# Designing a minibinder against a STAS-like domain

How do you grip a surface where charged side chains, greasy ones and backbone groups sit side by side? Covering a hydrophobic patch can pay, but covering a polar group without giving it a partner has a cost. That is the problem posed by our target, a STAS-like domain-containing protein from Alteromonadales. Every structure and binding effect here is a computed prediction, and nothing has been measured.

Our target: MTKKIIKVVGWHATPKFRFKSEYEFSGEVFRDDVLVPALRENEHVHVDLTGYNRYGPSFIDEAFANIIRKGIFSPEYLEEHLSYSHEHLPRVVEQIDQKIDKARKEKSKG

Our starting binder, 68 residues long: QPRPLSDEQGLALMQFLEANSGTAEAQAAEARFEELDYRPSGASAEERQRIEDQIDQEAADLYDRLLQ

Folding the sequences together gives this model.
Amino acid sequence: MTKKIIKVVGWHATPKFRFKSEYEFSGEVFRDDVLVPALRENEHVHVDLTGYNRYGPSFIDEAFANIIRKGIFSPEYLEEHLSYSHEHLPRVVEQIDQKIDKARKEKSKG
Amino acid sequence: QPRPLSDEQGLALMQFLEANSGTAEAQAAEARFEELDYRPSGASAEERQRIEDQIDQEAADLYDRLLQ
Repeated sequence: MTKKIIKVVGWHATPKFRFKSEYEFSGEVFRDDVLVPALRENEHVHVDLTGYNRYGPSFIDEAFANIIRKGIFSPEYLEEHLSYSHEHLPRVVEQIDQKIDKARKEKSKG
Repeated sequence: QPRPLSDEQGLALMQFLEANSGTAEAQAAEARFEELDYRPSGASAEERQRIEDQIDQEAADLYDRLLQ
């Protein structure tokens, strides 16, 4: 089993915002340059969010949930092959779960 | 001039809000940070910097009020 651990603060210390046009270290850039390639190359990817404490909902939604909305991976694929953690803030994990769940439900209705 | 919290202060604030998430004040704070995070596409880099500064300032003010 090939597993990769991505430490978000190892990519950038202050990730924020949604689009590349807004900021080089935004959710769109993390998704397209880091997370999606890692998911294509490994059987499991774990994203460690520890080290930054102010992830905005736009960053989370774009980086994680829009994978589903854009049809890059199915919700079932992400459930099996993606995990994430924050050692100090369980709420961050809950927010990621909630955003993914919302995108899954939107996709199943249309 | 923005006054960003240190990493430890920011963590303490977020942990406090999480621990008190049943209160109206913590719910209002989370809703306010979510509101500040939302922006229509096309906002300039300067507008986004002003928003980041405002988030930093409001977080610092909240820390001072709730944890000091």

Binder helix 1 lies along target N53, R54 and H88 to R91. Helix 2 meets target G56, P57 and S58, where a loop turns into a helix, and also reaches target R91. Helix 3 faces target K16, F17 and E22. We build each mutant on the best design so far, the reference, and compare the two.

## Binder position 37 and its surroundings

We begin with D7N/D37P/E52F, which is predicted to bind worse. In the reference, binder D37 hydrogen-bonds to both the backbone and side chain of target S58, E52 rests against target K16 and F17, and D7 grazes target N53. Proline cannot make those bonds and tends to disrupt helices. But the mutant has no reliable pose, so we cannot divide the blame.

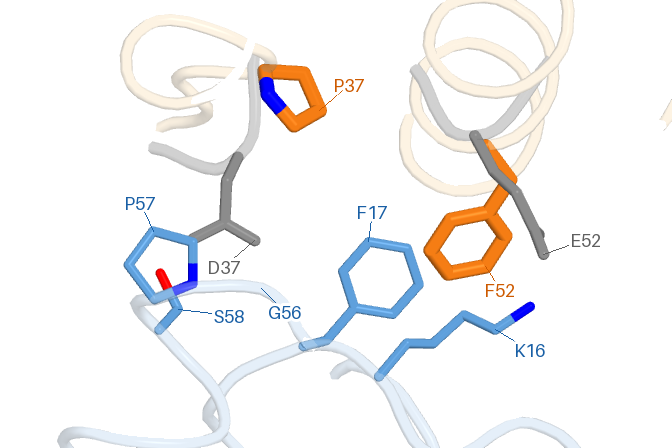
D37P and E52F, overlaid on the reference pose near target K16, F17 and G56 to S58, with old side chains gray, new ones orange and target residues blue. Here and below, any dashes link polar atoms that lie close in one sampled model; only those that persist from model to model count as bonds in the text.

L11Y/E30I/D37V is also expected to be a weaker binder. It enlarges binder L11, which nestles among target N53, H88 and L89, and removes both the salt bridge from E30 to target R91 and the carboxylate at 37. Any of these could matter, and the new contacts are uncertain.

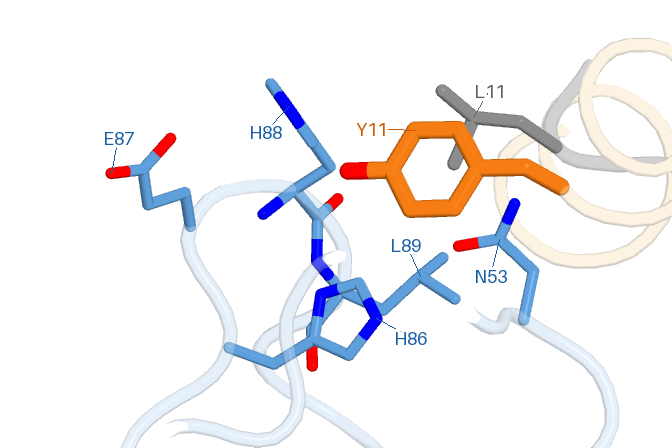
L11Y, overlaid on the reference pose beside target N53, H88 and L89.

What about E18Q/D37E? It is predicted to bind worse, again without a dependable pose. Binder E18 loses the charge it carries beside target P90 and R91, where it bonds to the arginine's backbone. Position 37 stays acidic, though the extra methylene may overshoot target S58.

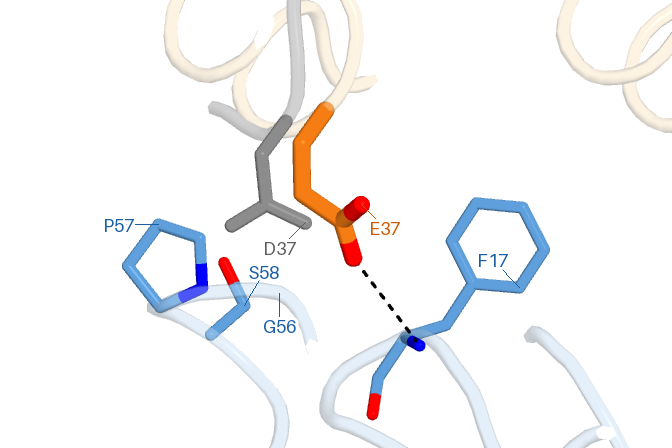
D37E beside target G56, P57 and S58.

## Helix 1 and the target stretch from H88 to R91

Q15L, a single change, gives a weaker predicted binder. The binder's glutamine hydrogen-bonds to the backbone of target H88, which a leucine side chain cannot do. Losing that bond is a plausible cause, though we have no trustworthy pose to check.

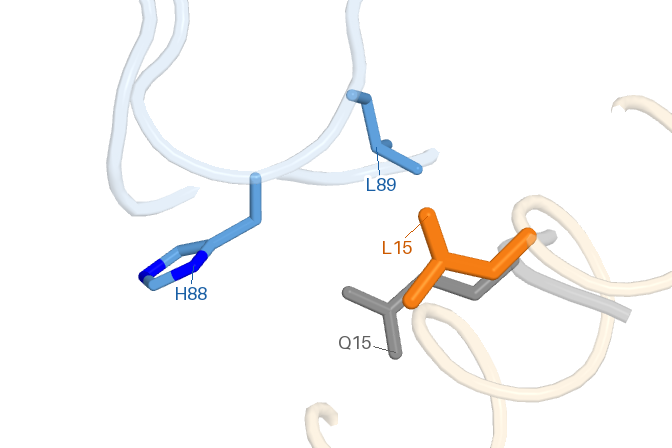
Q15L near target H88 and L89.

With E18H/D37V/A59L, predicted binding is worse. Two binder carboxylates go at once, those bonded to target R91 and S58, while A59, which only brushes target R54, grows bulkier. Where the new side chains settle is unclear.

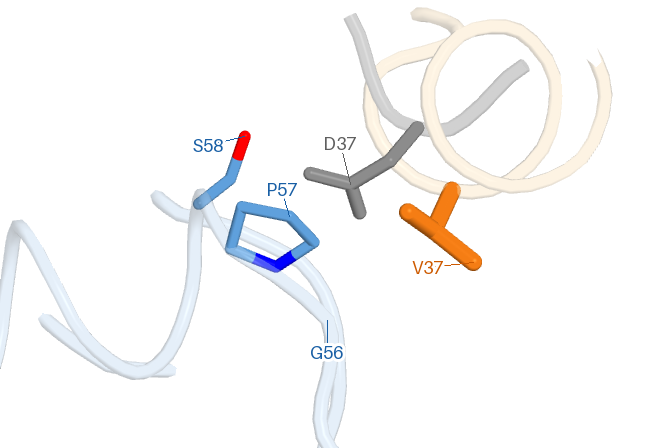
D37V beside target G56, P57 and S58.

M14L/E18R/E52K is likewise expected to bind worse, with no firm placement. Binder M14, lying against target R54 and L89, becomes branched. The other changes put positive charges where glutamates faced target R91 and K16, so repulsion is a reasonable guess.

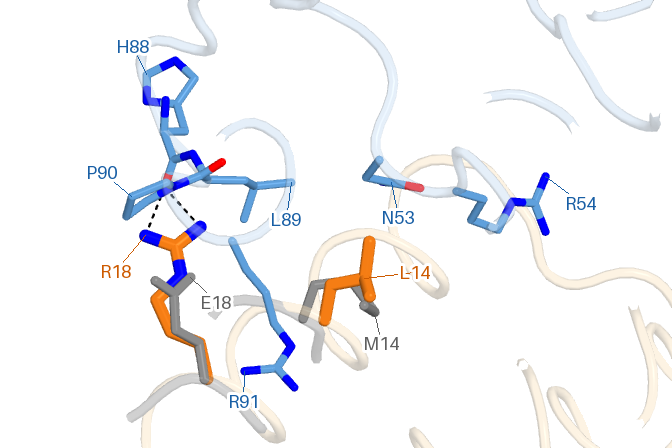
E18R and M14L near target R54, L89, P90 and R91.

M14T/E30T comes out as a weaker predicted binder. Threonine is probably too short to reproduce methionine's contact with target R54 and L89, and it cannot keep the salt bridge to target R91. The pose is unresolved, and our reference is still the starting design.

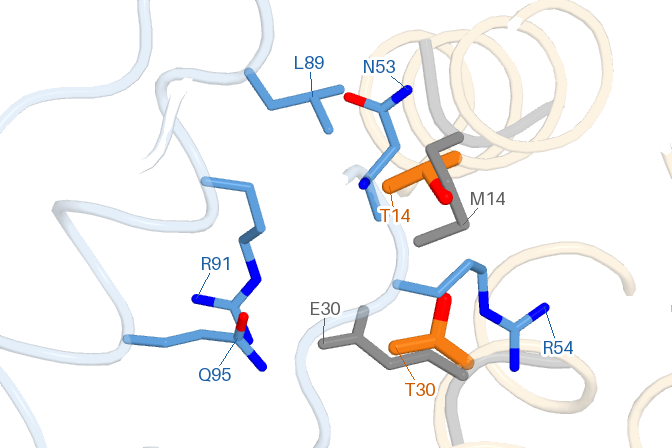
M14T and E30T, overlaid on the reference pose near target R54, L89 and R91.

## The face of helix 2

Now E30Y, which is predicted to bind far better and becomes the reference. The salt bridge to target R91 gives way to a tyrosine lying against that arginine. Why might that help? An exposed salt bridge competes with water, whereas a ring offers a broad surface and can attract the arginine's positive charge. Isoleucine and threonine offer no such face, although we saw them only alongside other changes.

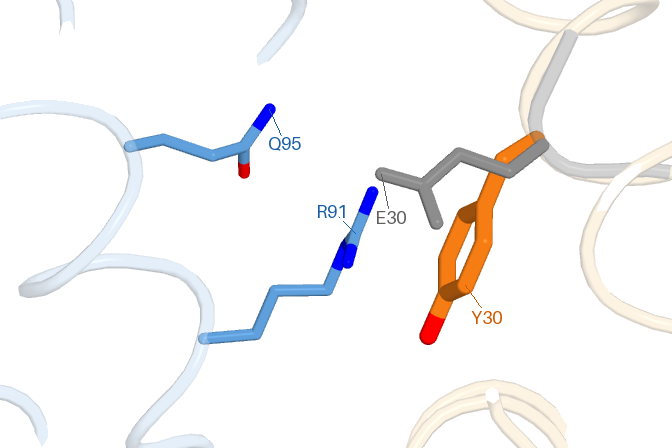
E30Y with target R91 and Q95.

D37L is expected to be a far weaker binder. Here position 37 changes alone: the aspartate's hydrogen bonds to target S58 become impossible, and the model no longer places the binder with confidence. Backbone NH groups at the start of a helix need acceptors, so the aspartate probably caps this target helix.

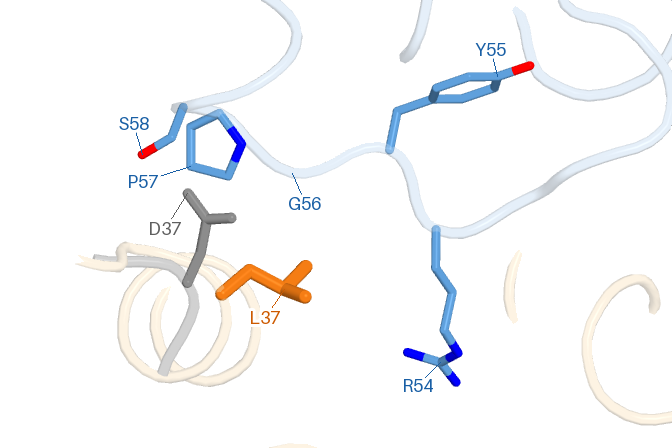
D37L beside target R54 to S58.

## Around target F17, N53 and R54

For P40R/I55E, the prediction is far better binding, and we carry both changes forward. Binder position 55 already touches target R54, and glutamate keeps that contact while adding a salt bridge. P40 hardly reaches target E22, whereas R40 leans on target F17 and binder R39 lets go of it. The backbone of binder G42 gains a hydrogen bond to target E22, as R48 loses one to that residue's backbone. Either change, or both, could account for the gain.

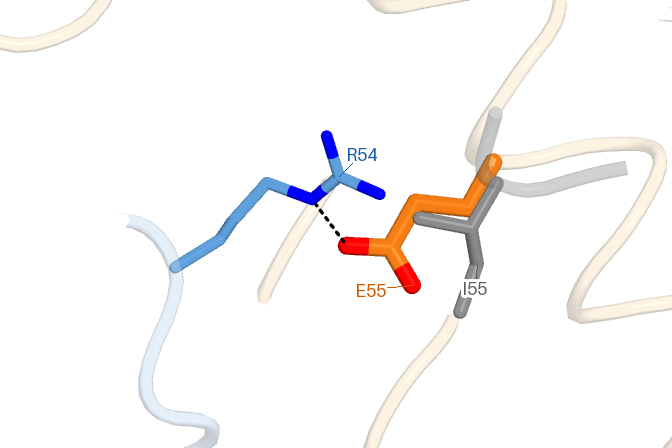
I55E beside target R54.

D7Q/Y30F/E55D is predicted to bind better, making it the new reference. Binder position 7 keeps its backbone hydrogen bond to target N53, F30 still lies against target R91, and the shorter D55 retains the salt bridge to target R54. Some contacts actually disappear: binder M14 with target N53, E18 with target P90, and F33 with target R54. So the contacts do not explain the gain, but the tyrosine hydroxyl at 30 appears dispensable.

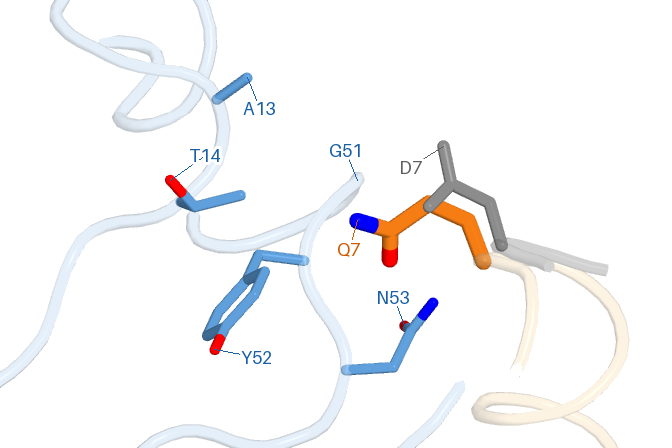
D7Q near target G51, Y52 and N53.

## Across the three helices

M14A/E18L/D37A is expected to bind far worse, and the pose shifts. Binder A14 keeps target L89 but loses R54. L18 touches target R91 and V92 without the bond to the arginine's backbone, and A37 leaves target S58 for K16. Binder Q15 picks up target P90 and R91, but Q7, F30 and E34 lose their partners. Stripping several anchors together seems to let the binder slide.

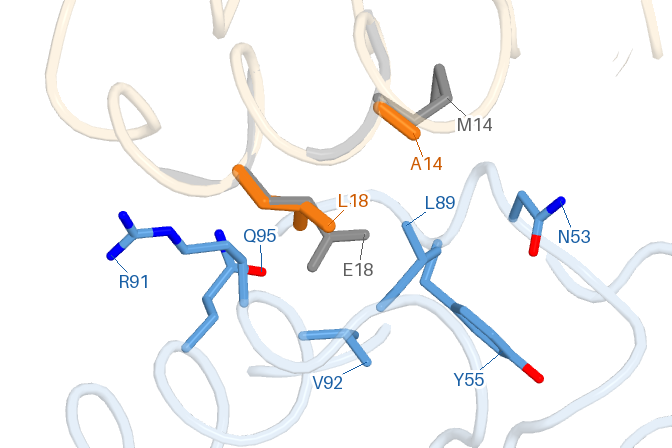
E18L and M14A near target L89, R91 and V92, with the old binder overlaid on the new pose.

Q7F/D37S/R48G gives a far weaker predicted binder. Binder F7 adds contact with target G51 and N53, and S37 still hydrogen-bonds to target S58, though it lacks the charge and loses G56. New polar links form from binder Y38, R40 and S41 to target K99, E22 and R18, respectively. However, G48 gives up the arginine's hold on target F17 and E22, and binder E52 no longer rests on target K16. Those losses, or a helix loosened by glycine, may outweigh the additions.

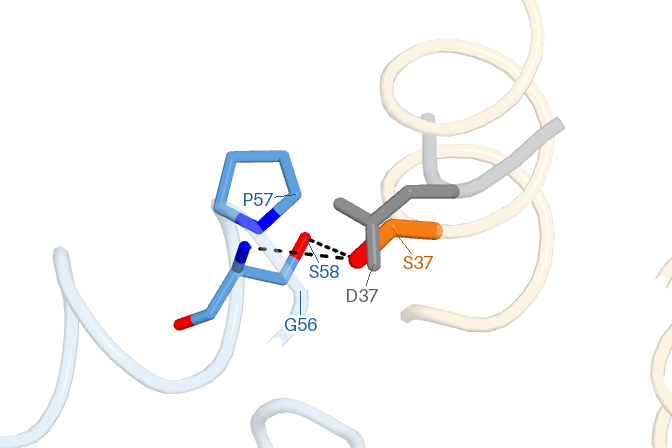
D37S beside target G56, P57 and S58.

## Along the target loop from N53 to P57

F33Y/E52M is predicted to bind far worse. Binder F33 only skims target R54, while tyrosine presses against target R54 to P57 and hydrogen-bonds to the backbone of R54 and Y55. M52 touches target K16 and F17 but forfeits the salt bridge to the lysine.

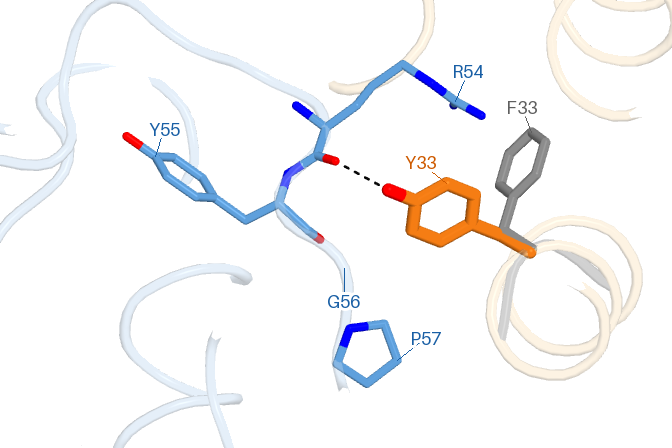
F33Y, from the double mutant, beside target R54 to P57.

And F33Y alone? It too is expected to be a far weaker binder, so the loss does not require E52M. The tyrosine again bonds to the backbone of target R54 and touches R54 to G56. These contacts look attractive and do not explain the result. Perhaps the hydroxyl crowds the loop, or costs more to pull out of water than its bond repays.

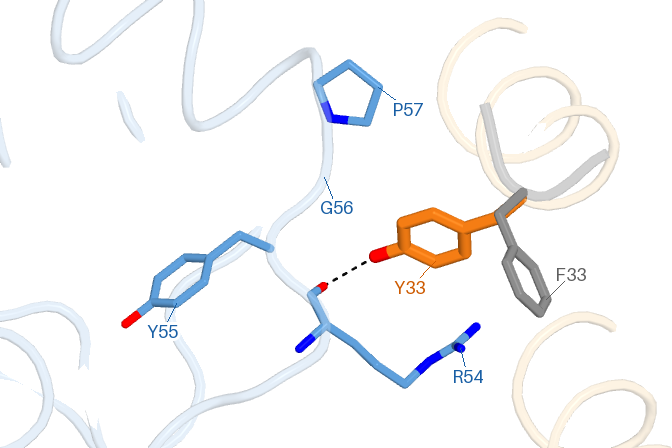
F33Y alone beside target R54 to P57.

With D37G, the binder is predicted to bind worse. The bonds to target S58 vanish, leaving only faint contact with it and P57, and binder E52 loses its close fit against target K16. Binder E34 and Y38 find target K99, and Y38 reaches target P57, apparently without making up the difference. The penalty is milder than for leucine, perhaps because glycine pushes no greasy bulk against a polar site.

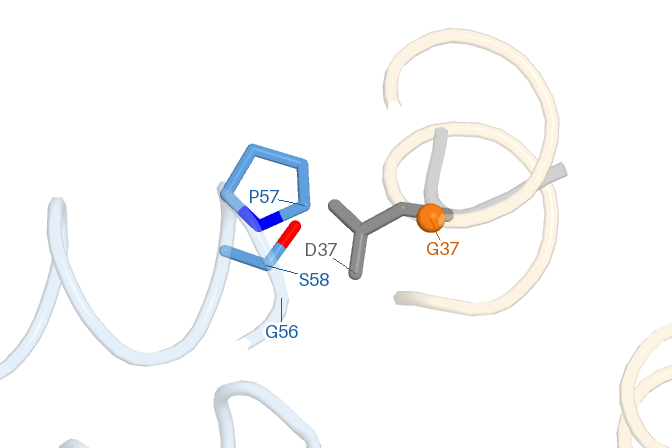
D37G beside target G56, P57 and S58.

L11E/D56Y is expected to be a weaker binder. Glutamate retains target H88 but loses the leucine's contacts with N53 and L89. Binder position 56 merely trades a glancing touch on target R54 for one on K16. Binder Q7 swaps its backbone bond for side-chain bonds to target G51 and N53, and F33 regains target R54. The likeliest cost is a charge where leucine fitted, though that change is not isolated.

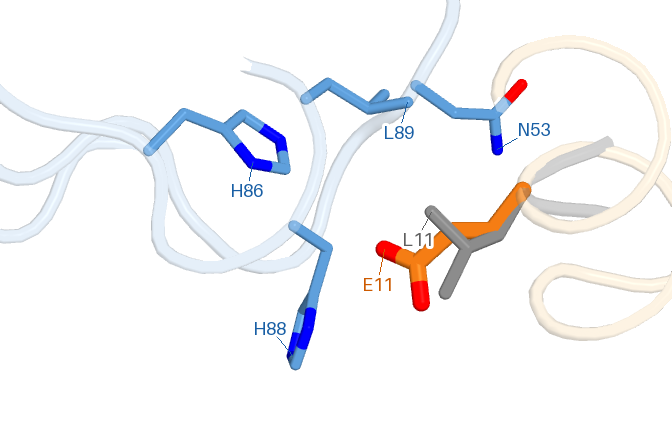
L11E among target N53, H86, H88 and L89.

## What this surface asks for

The best design overall carries D7Q/E30F/P40R/I55D relative to the start. It is predicted to bind far better, with a confidently modelled interface.

Its sequence: QPRPLSQEQGLALMQFLEANSGTAEAQAAFARFEELDYRRSGASAEERQRIEDQDDQEAADLYDRLLQ

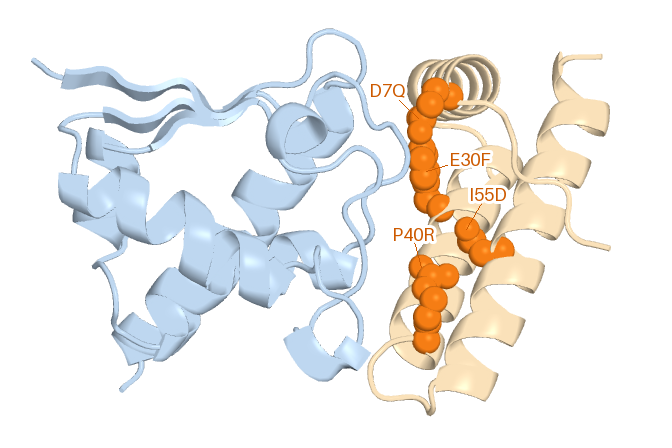
The final complex, with the target pale blue, the binder pale orange and side chains that differ from the start as orange spheres.

The predictions most clearly favor an aromatic ring at binder position 30, against target R91, and an aspartate at 37, bonded to target S58. They also favor an acid at 55 for target R54 and an arginine at 40 for target F17, although those arrive together.

With less certainty, they favor keeping hydrophobic binder L11 and M14 beside target L89, E18 at the backbone of target R91, R48 against target F17 and E22, and E52 paired with target K16. Binder Q7 meets target N53 through its backbone, so its side-chain preference remains open.

The changes to avoid, by these predictions, are replacing D37, especially with leucine, adding a hydroxyl to F33 and, at least in the starting design, putting leucine at 15. Extra contacts alone do not make a better predicted binder: each side chain has to suit the patch it faces.